The target is prefoldin subunit 6 from Bilateria, a component of the prefoldin chaperone complex. The binding site comprises a pair of β-strands, their adjoining loops and the neighboring faces of two helices.

Target sequence: MAEPLQKKLQGELEKYQQLQKELGRAVAARQKLETQLTENNIVQEELNLLDSSNSIFKLLGPVLVRQELEEAKNTVGKRLEYIQGEMKRYDQQMQDLERRSEQQRELLGRLQQELQQAL

The starting design is a 92-residue minibinder: PELSPEEVEEIKAEVEASVREIAREEGMDPEDAAALLEVAIIAALRLAQRPGGDNPVYIVWDKKTGSVYAADAGGHALRHLRVDRARRRRNQ

Computed backbone of the complex, before any changes:
Amino acid sequence: MAEPLQKKLQGELEKYQQLQKELGRAVAARQKLETQLTENNIVQEELNLLDSSNSIFKLLGPVLVRQELEEAKNTVGKRLEYIQGEMKRYDQQMQDLERRSEQQRELLGRLQQELQQAL
Amino acid sequence: PELSPEEVEEIKAEVEASVREIAREEGMDPEDAAALLEVAIIAALRLAQRPGGDNPVYIVWDKKTGSVYAADAGGHALRHLRVDRARRRRNQ
Repeated sequence: MAEPLQKKLQGELEKYQQLQKELGRAVAARQKLETQLTENNIVQEELNLLDSSNSIFKLLGPVLVRQELEEAKNTVGKRLEYIQGEMKRYDQQMQDLERRSEQQRELLGRLQQELQQAL
Repeated sequence: PELSPEEVEEIKAEVEASVREIAREEGMDPEDAAALLEVAIIAALRLAQRPGGDNPVYIVWDKKTGSVYAADAGGHALRHLRVDRARRRRNQ
């Protein structure tokens, strides 16, 4: 009776540890996106201040290419939309992982109590 | 990742060639072209050191002031590399 319970407890603990690992990865990914969001917002603000007296060049590796202002604004705007969508997706993933981790923690607590009663 | 000295020199040479062509096409005076080269080299080297750096890097030339600066997603560090020709003129 105790040996099957110990094996189940170990398996469920491994699942909990995997959930915590996945949560840590999602948190790190979301934090990187938040930095990118801040940086791209700064770029957008700078582009919005420009007018016909400004020339803009896009850096493609070591090569500069003349870029029209409205095209640059559109590119940055689309990037901001992408980043915000990814952040929302990770926020939803993190909420799911947090809920599943809590359920798993409760299961581990019940299994631990059952194991103590069987010994 | 760190760039080798050979990679750094290759990037600098490629940026210089690109800036020379831009300066000719845009009719930039030597001072503005030098500012563009300085900013472009720094931006290109930083871009090369950030794997997965697919964020756009824009370099802005303000013809009225002669200011050149980089506006990119890694921009915190690049905001401090703005070359401001007009500051020198104000101090004259």

Its first strand pairs with the target backbone at S55, F57 and L59, while its first two helices cover target F57, L59, P62 and L64. Each variant is compared with the parent sequence, the best design up to that point. All structures and effects are model predictions, and none has been checked by experiment.

Variant 1 combines A40S, in helix 2 against target L64, with D62S, in strand 1 at the fringe of target S53 and N54. Its predicted binding is probably indistinguishable from that of the parent sequence. Both serines keep the same neighbors, suggesting that a small hydroxyl group is tolerated, and neither is retained.

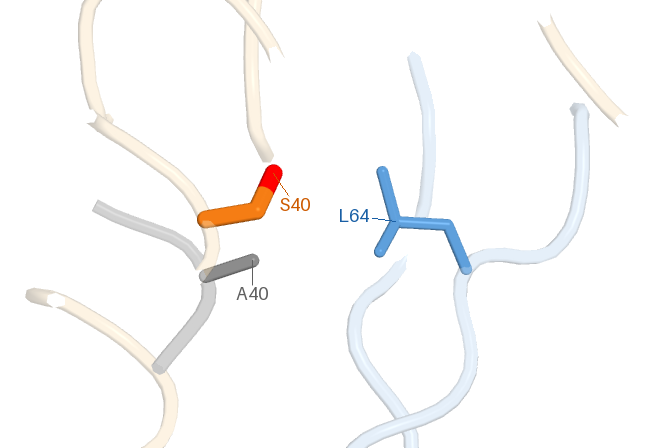
A40S beside target L64, with the old side chain gray, the new one orange and target residues blue. Dashes in these pictures mark polar contacts in a single prediction; the text counts only contacts that most of the models share.

Variant 2 pairs E14V, in helix 1 against target P62, with A73N, in a loop that grazes target E39, N40 and V43. Relative to the parent sequence, the pair does not alter the modelled association. Binder V14 still meets P62 and N73 rests against E39, with no evident net benefit.

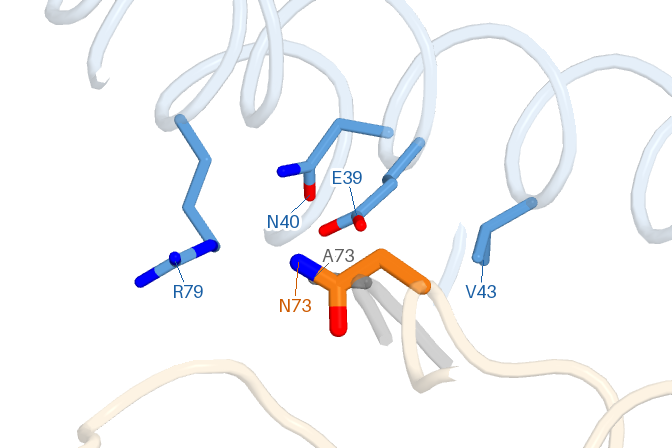
A73N with target E39, N40, V43 and R79.

Variant 3 changes the same loosely engaged alanine through A73I. The binder is expected to bind just as tightly. The isoleucine reaches target V43, but binder D54 loses its salt bridge to target R79, and the two effects may cancel.

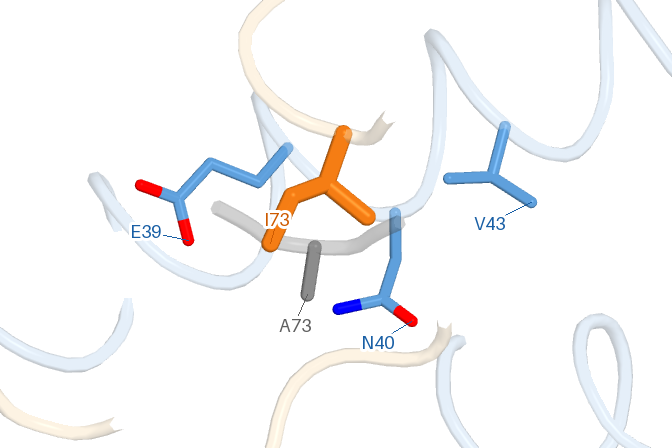
A73I with target E39, N40 and V43.

Variant 4, P56S, replaces a loop proline lying against target R79. In the model, the binder holds the target just as firmly. Serine makes only glancing contact and the backbone of binder D54 loses its hydrogen bond to that arginine, while binder A71 meets target V43. The proline appears dispensable.

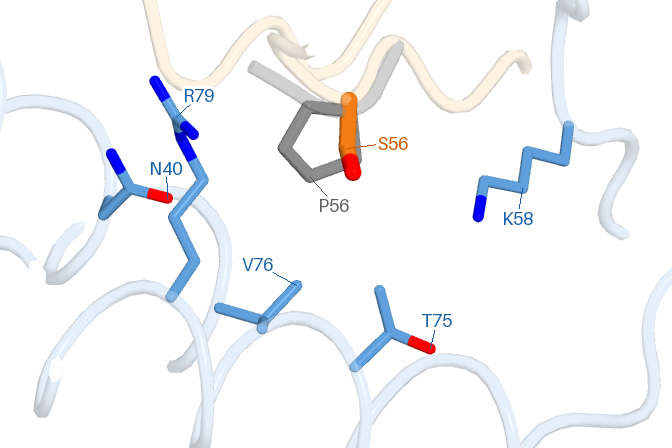
P56S with target K58, T75 and R79.

Variant 5, W61Y, alters a strand 1 residue whose backbone pairs with target S55. Predicted affinity is about that of the parent sequence. Tyrosine preserves the pairing, which needs no indole ring.

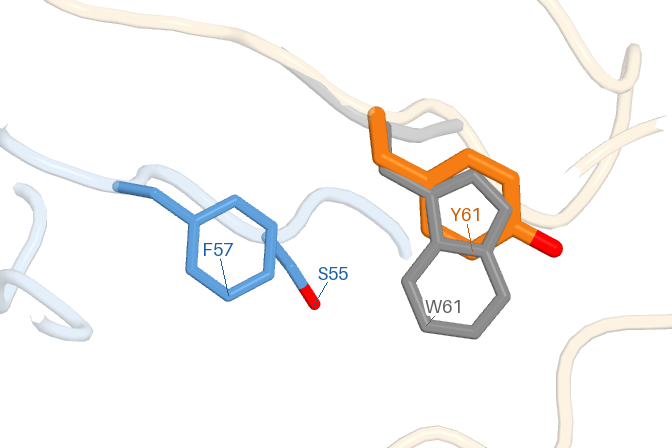
W61Y with target S55 and F57.

Variant 6 carries I59V and G75A. Binder I59, in strand 1, pairs with target F57 and contacts L64, while loop residue G75 skims target E39. The computed association is unchanged. Valine, also β-branched and nonpolar, keeps both interactions, and A75 makes no lasting contact.

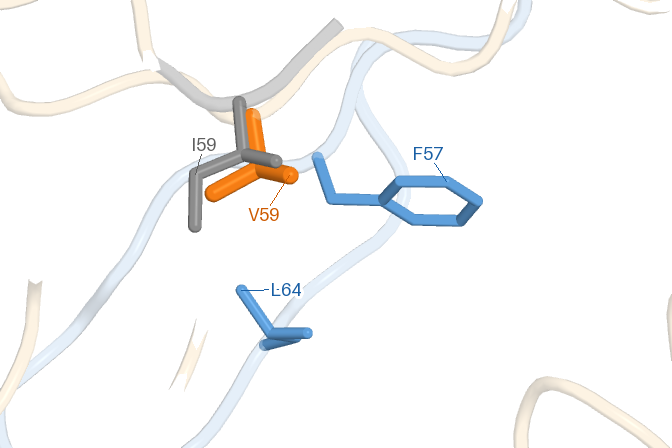
I59V with target F57 and L64.

Variant 7, A44S, lies in helix 2, just within reach of target L59, G61 and P62. Binding is expected to be as tight as before. Serine hydrogen-bonds to the G61 backbone, perhaps only repaying the cost of removing water from its hydroxyl. The starting design remains the parent sequence.

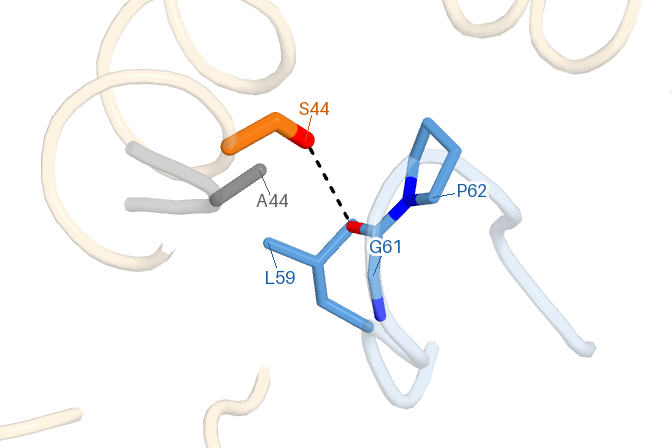
A44S with target L59, G61 and P62.

Variant 8 combines P56L, at the proline against target R79, with D62N, at the aspartate bordering target S53 and N54. The binder is predicted to hold the target more firmly, and both mutations enter the parent sequence. The new residues keep the same partners, while binder D54 and N55 lose hydrogen bonds to target R79, so the contacts do not explain the gain. A larger nonpolar side chain or the removal of a charge could contribute, but neither mutation is isolated.

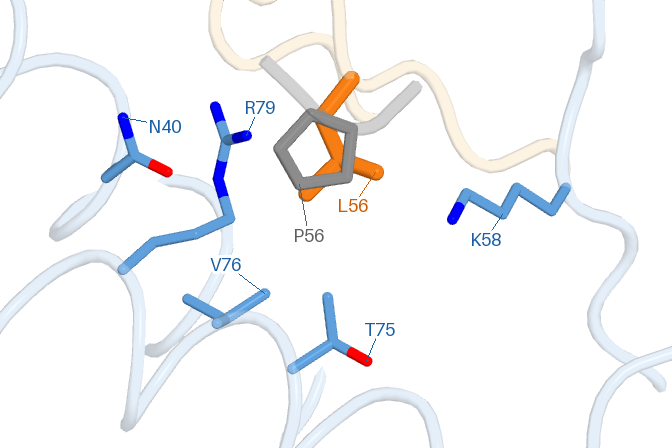
P56L with target K58, T75, V76 and R79.

Variant 9 introduces L56I and Y58L. Binder L56 contacts target R79, and Y58, in strand 1, sits among target V43, I56, K58 and A72. Predicted binding is probably looser, and the pair is dropped. Binder I56 shifts to target T75, and L58 keeps only K58. Leucine plausibly cannot span the gap between target strand and helices as tyrosine does, although L56I may share responsibility.

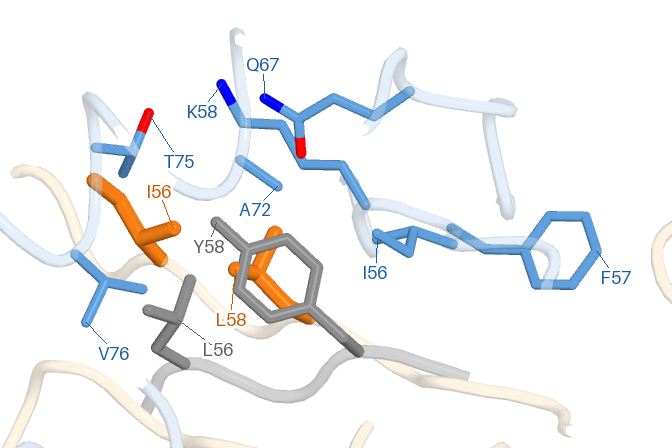
Y58L and L56I with target I56, K58, Q67, A72 and T75.

Variant 10 applies A73N alone to the loop alanine near target E39, N40 and V43. Relative to the parent sequence, it strengthens the modelled association and is carried forward. The asparagine lies against target N40 and hydrogen-bonds to it, and binder Y58 gains contact with target L47. Pairing of the two asparagines is a likely cause. That bond is absent in variant 2, where A73N accompanies E14V in the starting design, so its benefit seems to depend on context.

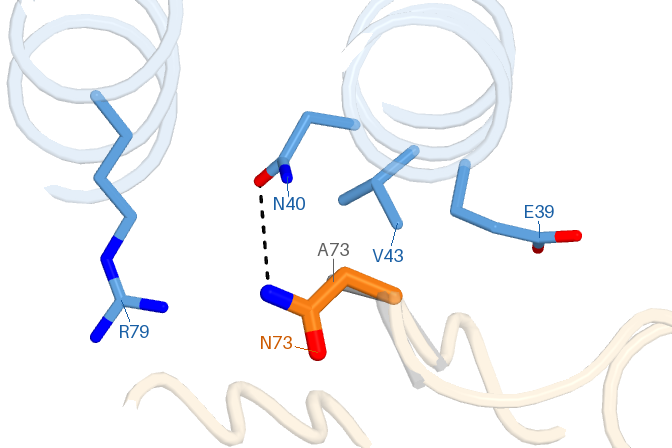
A73N with target E39, N40, V43 and R79.

Variant 11, V8T, changes a helix 1 residue with no persistent target contact. The binder is expected to bind just as tightly. Threonine also stays clear of the interface, which probably explains the tolerance.

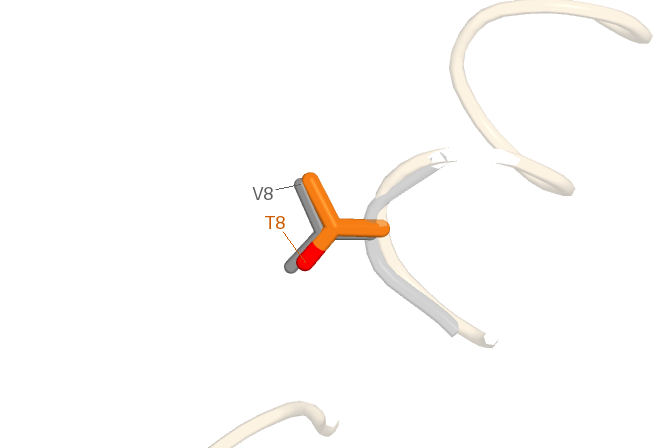
V8T, with no target residue close enough to be drawn.

Variant 12 joins A44F, at the alanine near target L59, G61 and P62, to I59T, at the strand residue contacting target F57 and L64. The modelled binder holds the target less firmly, and both are discarded. F44 presses against all three neighbors, but binder L47 loses target L59. T59 keeps the strand pairing and adds a hydrogen bond to the F57 backbone, yet gives up L64. Crowding by phenylalanine, polarity at position 59, or both may be responsible.

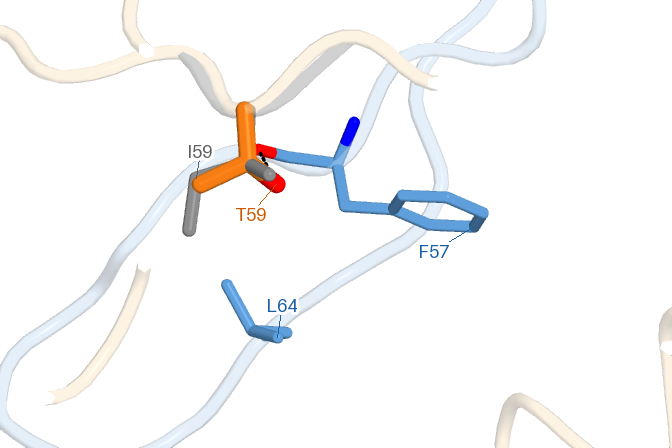
I59T with target F57 and L64.

Variant 13 makes two helix 1 mutations, E14G and S18Y. Binder E14 touches target P62, and S18 hydrogen-bonds to the backbone of target L64. The prediction is probably indistinguishable from the parent sequence. Glycine largely releases P62, while tyrosine trades the hydrogen bond for contact with target V63 and L64. Binder A40 and I59 lose L64, suggesting that packing is redistributed without improving.

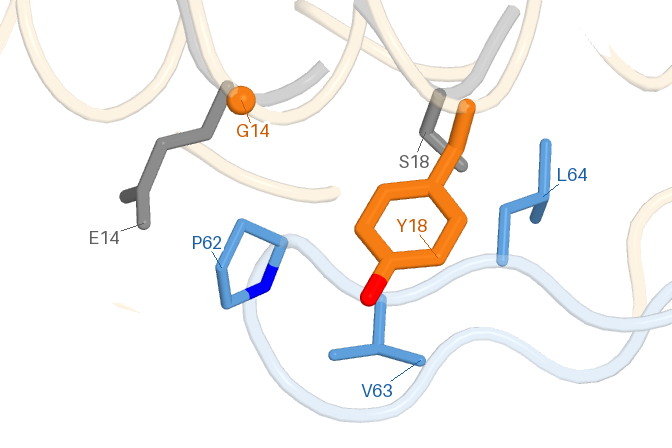
S18Y and E14G with target P62, V63 and L64.

Variant 14, A71L, enlarges a strand 2 residue resting on target E46. It leaves the computed association unaltered. Leucine also reaches target L47, but binder Y58 loses that same partner and binder Y69 loses its hydrogen bond to E46, an apparently even exchange.

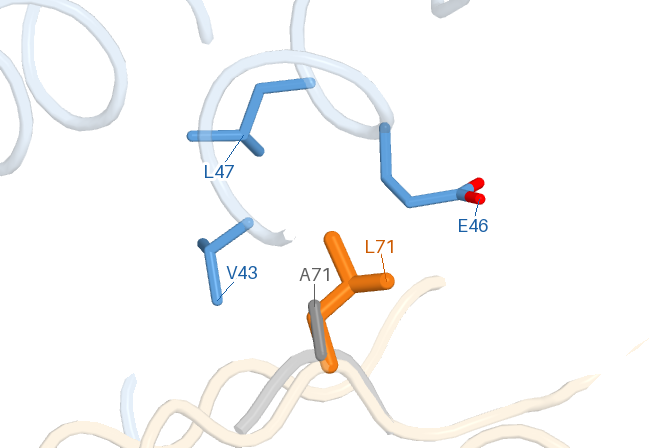
A71L with target V43, E46 and L47.

Variant 15 combines E14A, against target P62, with N73A, at the asparagine bonded to target N40. The binder is expected to bind less tightly, so the parent sequence stands. A14 still touches P62, whereas A73 loses the hydrogen bond and only brushes the target. N73A is the likelier cause, since it reverses the gain isolated in variant 10.

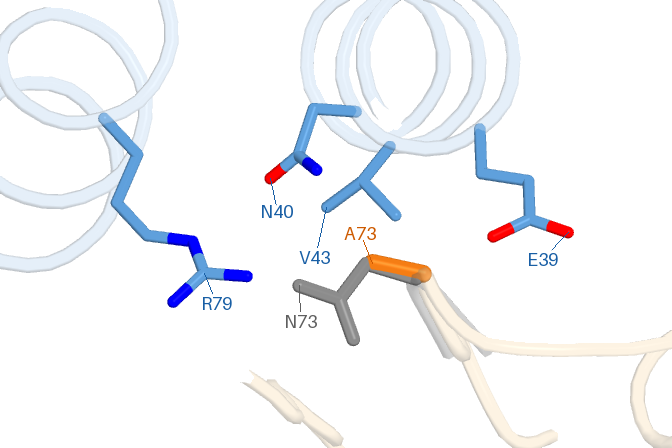
N73A with target E39, N40, V43 and R79.

Variant 16 carries I11E, in helix 1 at the edge of target P62, and L36Y, in helix 2 against target L64. The predicted hold on the target is less firm, and neither is kept. E11 lies loosely by target G61 and P62, and Y36 adds target F57. Binder A40 loses L64, and binder K63 loses its hydrogen bond to the target S52 backbone. Either a charge beside a nonpolar turn or extra bulk near L64 could be unfavorable.

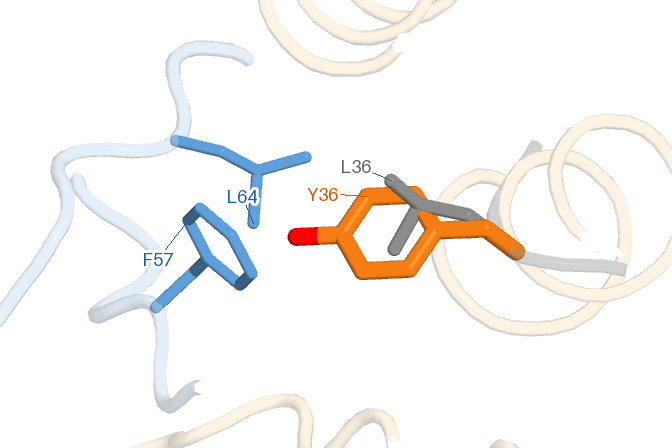
L36Y with target F57 and L64.

Variant 17, Y69Q, replaces the strand 2 tyrosine that hydrogen-bonds to target E46. Its computed affinity probably matches that of the parent sequence. Glutamine makes no sustained contact, implying that the bond contributes little.

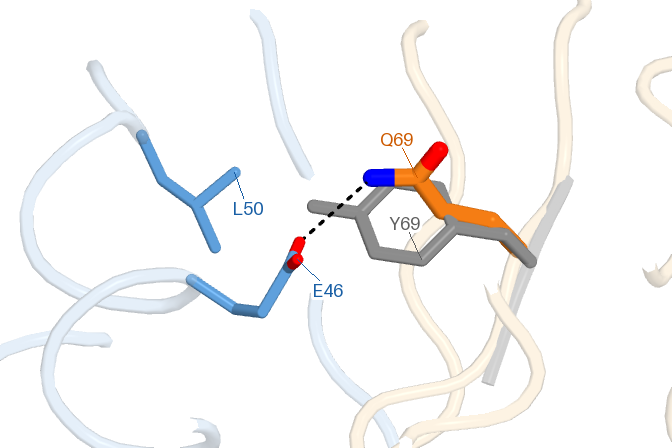
Y69Q with target E46 and L50.

Variant 18, Y69N, puts a shorter amide in place of the same partner of target E46. The modelled association does not change. Asparagine only grazes E46, and binder R79 gains a salt bridge to target E39. The tyrosine again appears replaceable, though it stays in the parent sequence.

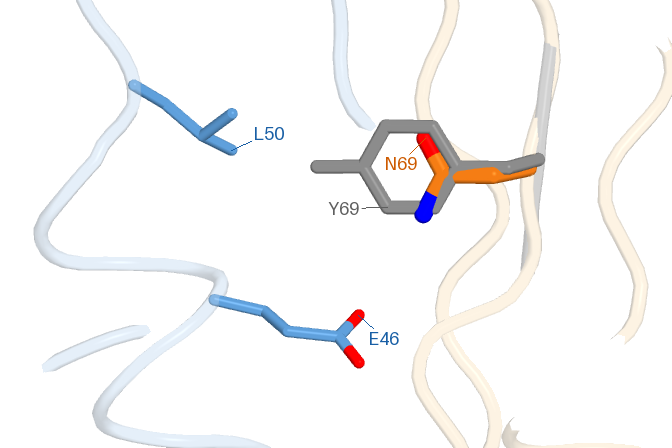
Y69N with target E46 and L50.

Variant 19, N73V, places a nonpolar side chain at the loop position bonded to target N40. The binder is expected to bind less tightly, and the mutation is rejected. Valine still touches N40 but its side chain cannot hydrogen-bond, and binder Y58 loses target L47. Contacts gained elsewhere apparently do not compensate, supporting a specific role for the amide.

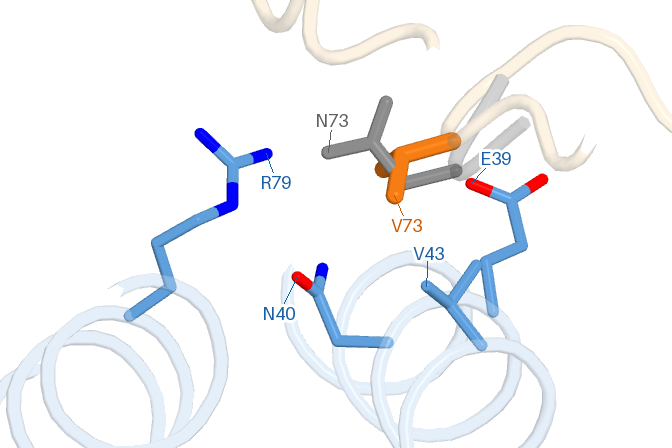
N73V with target E39, N40, V43 and R79.

The best design is variant 10, which carries P56L, D62N and A73N. Its interface is confidently modelled, and it is predicted to bind more tightly than the starting design.

Final sequence: PELSPEEVEEIKAEVEASVREIAREEGMDPEDAAALLEVAIIAALRLAQRPGGDNLVYIVWNKKTGSVYAADNGGHALRHLRVDRARRRRNQ

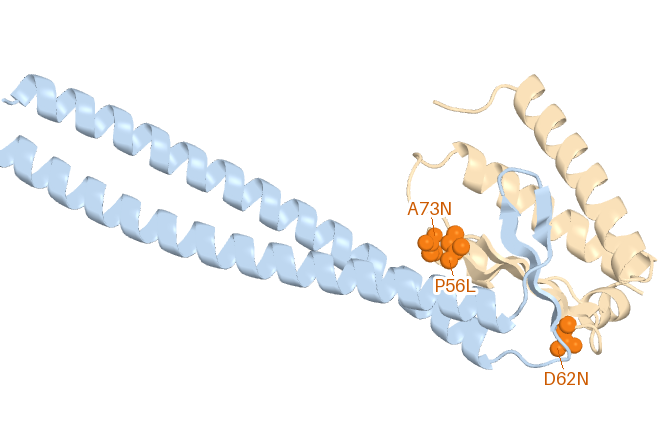
The final complex, with the target pale blue, the binder pale orange and the side chains that differ from the start as orange spheres.

The predictions favor a binder whose strand pairs through positions 57, 59 and 61 with target L59, F57 and S55. Nonpolar helix residues, including V15, I22, L36 and L47, cover target P62, F57, L64 and L59, while binder E26 and D54 form salt bridges with target R66 and R79. Within the strand, the favored side chains are tyrosine at 58, reaching the target helices, and a β-branched nonpolar residue at 59. Asparagine at 73, when it can bond to target N40, is the clearest single preference, whereas L56 and N62 are supported only as a pair.

Binder positions 8, 61, 69 and 71 tolerate the substitutions tried, and added contact alone does not reliably improve predicted binding. The predictions argue against replacing N73 with a small nonpolar residue. Less certainly, because these mutations come in pairs, they also disfavor a smaller side chain at 58, polarity at 59, a negative charge at 11 and bulky aromatics at 36 or 44.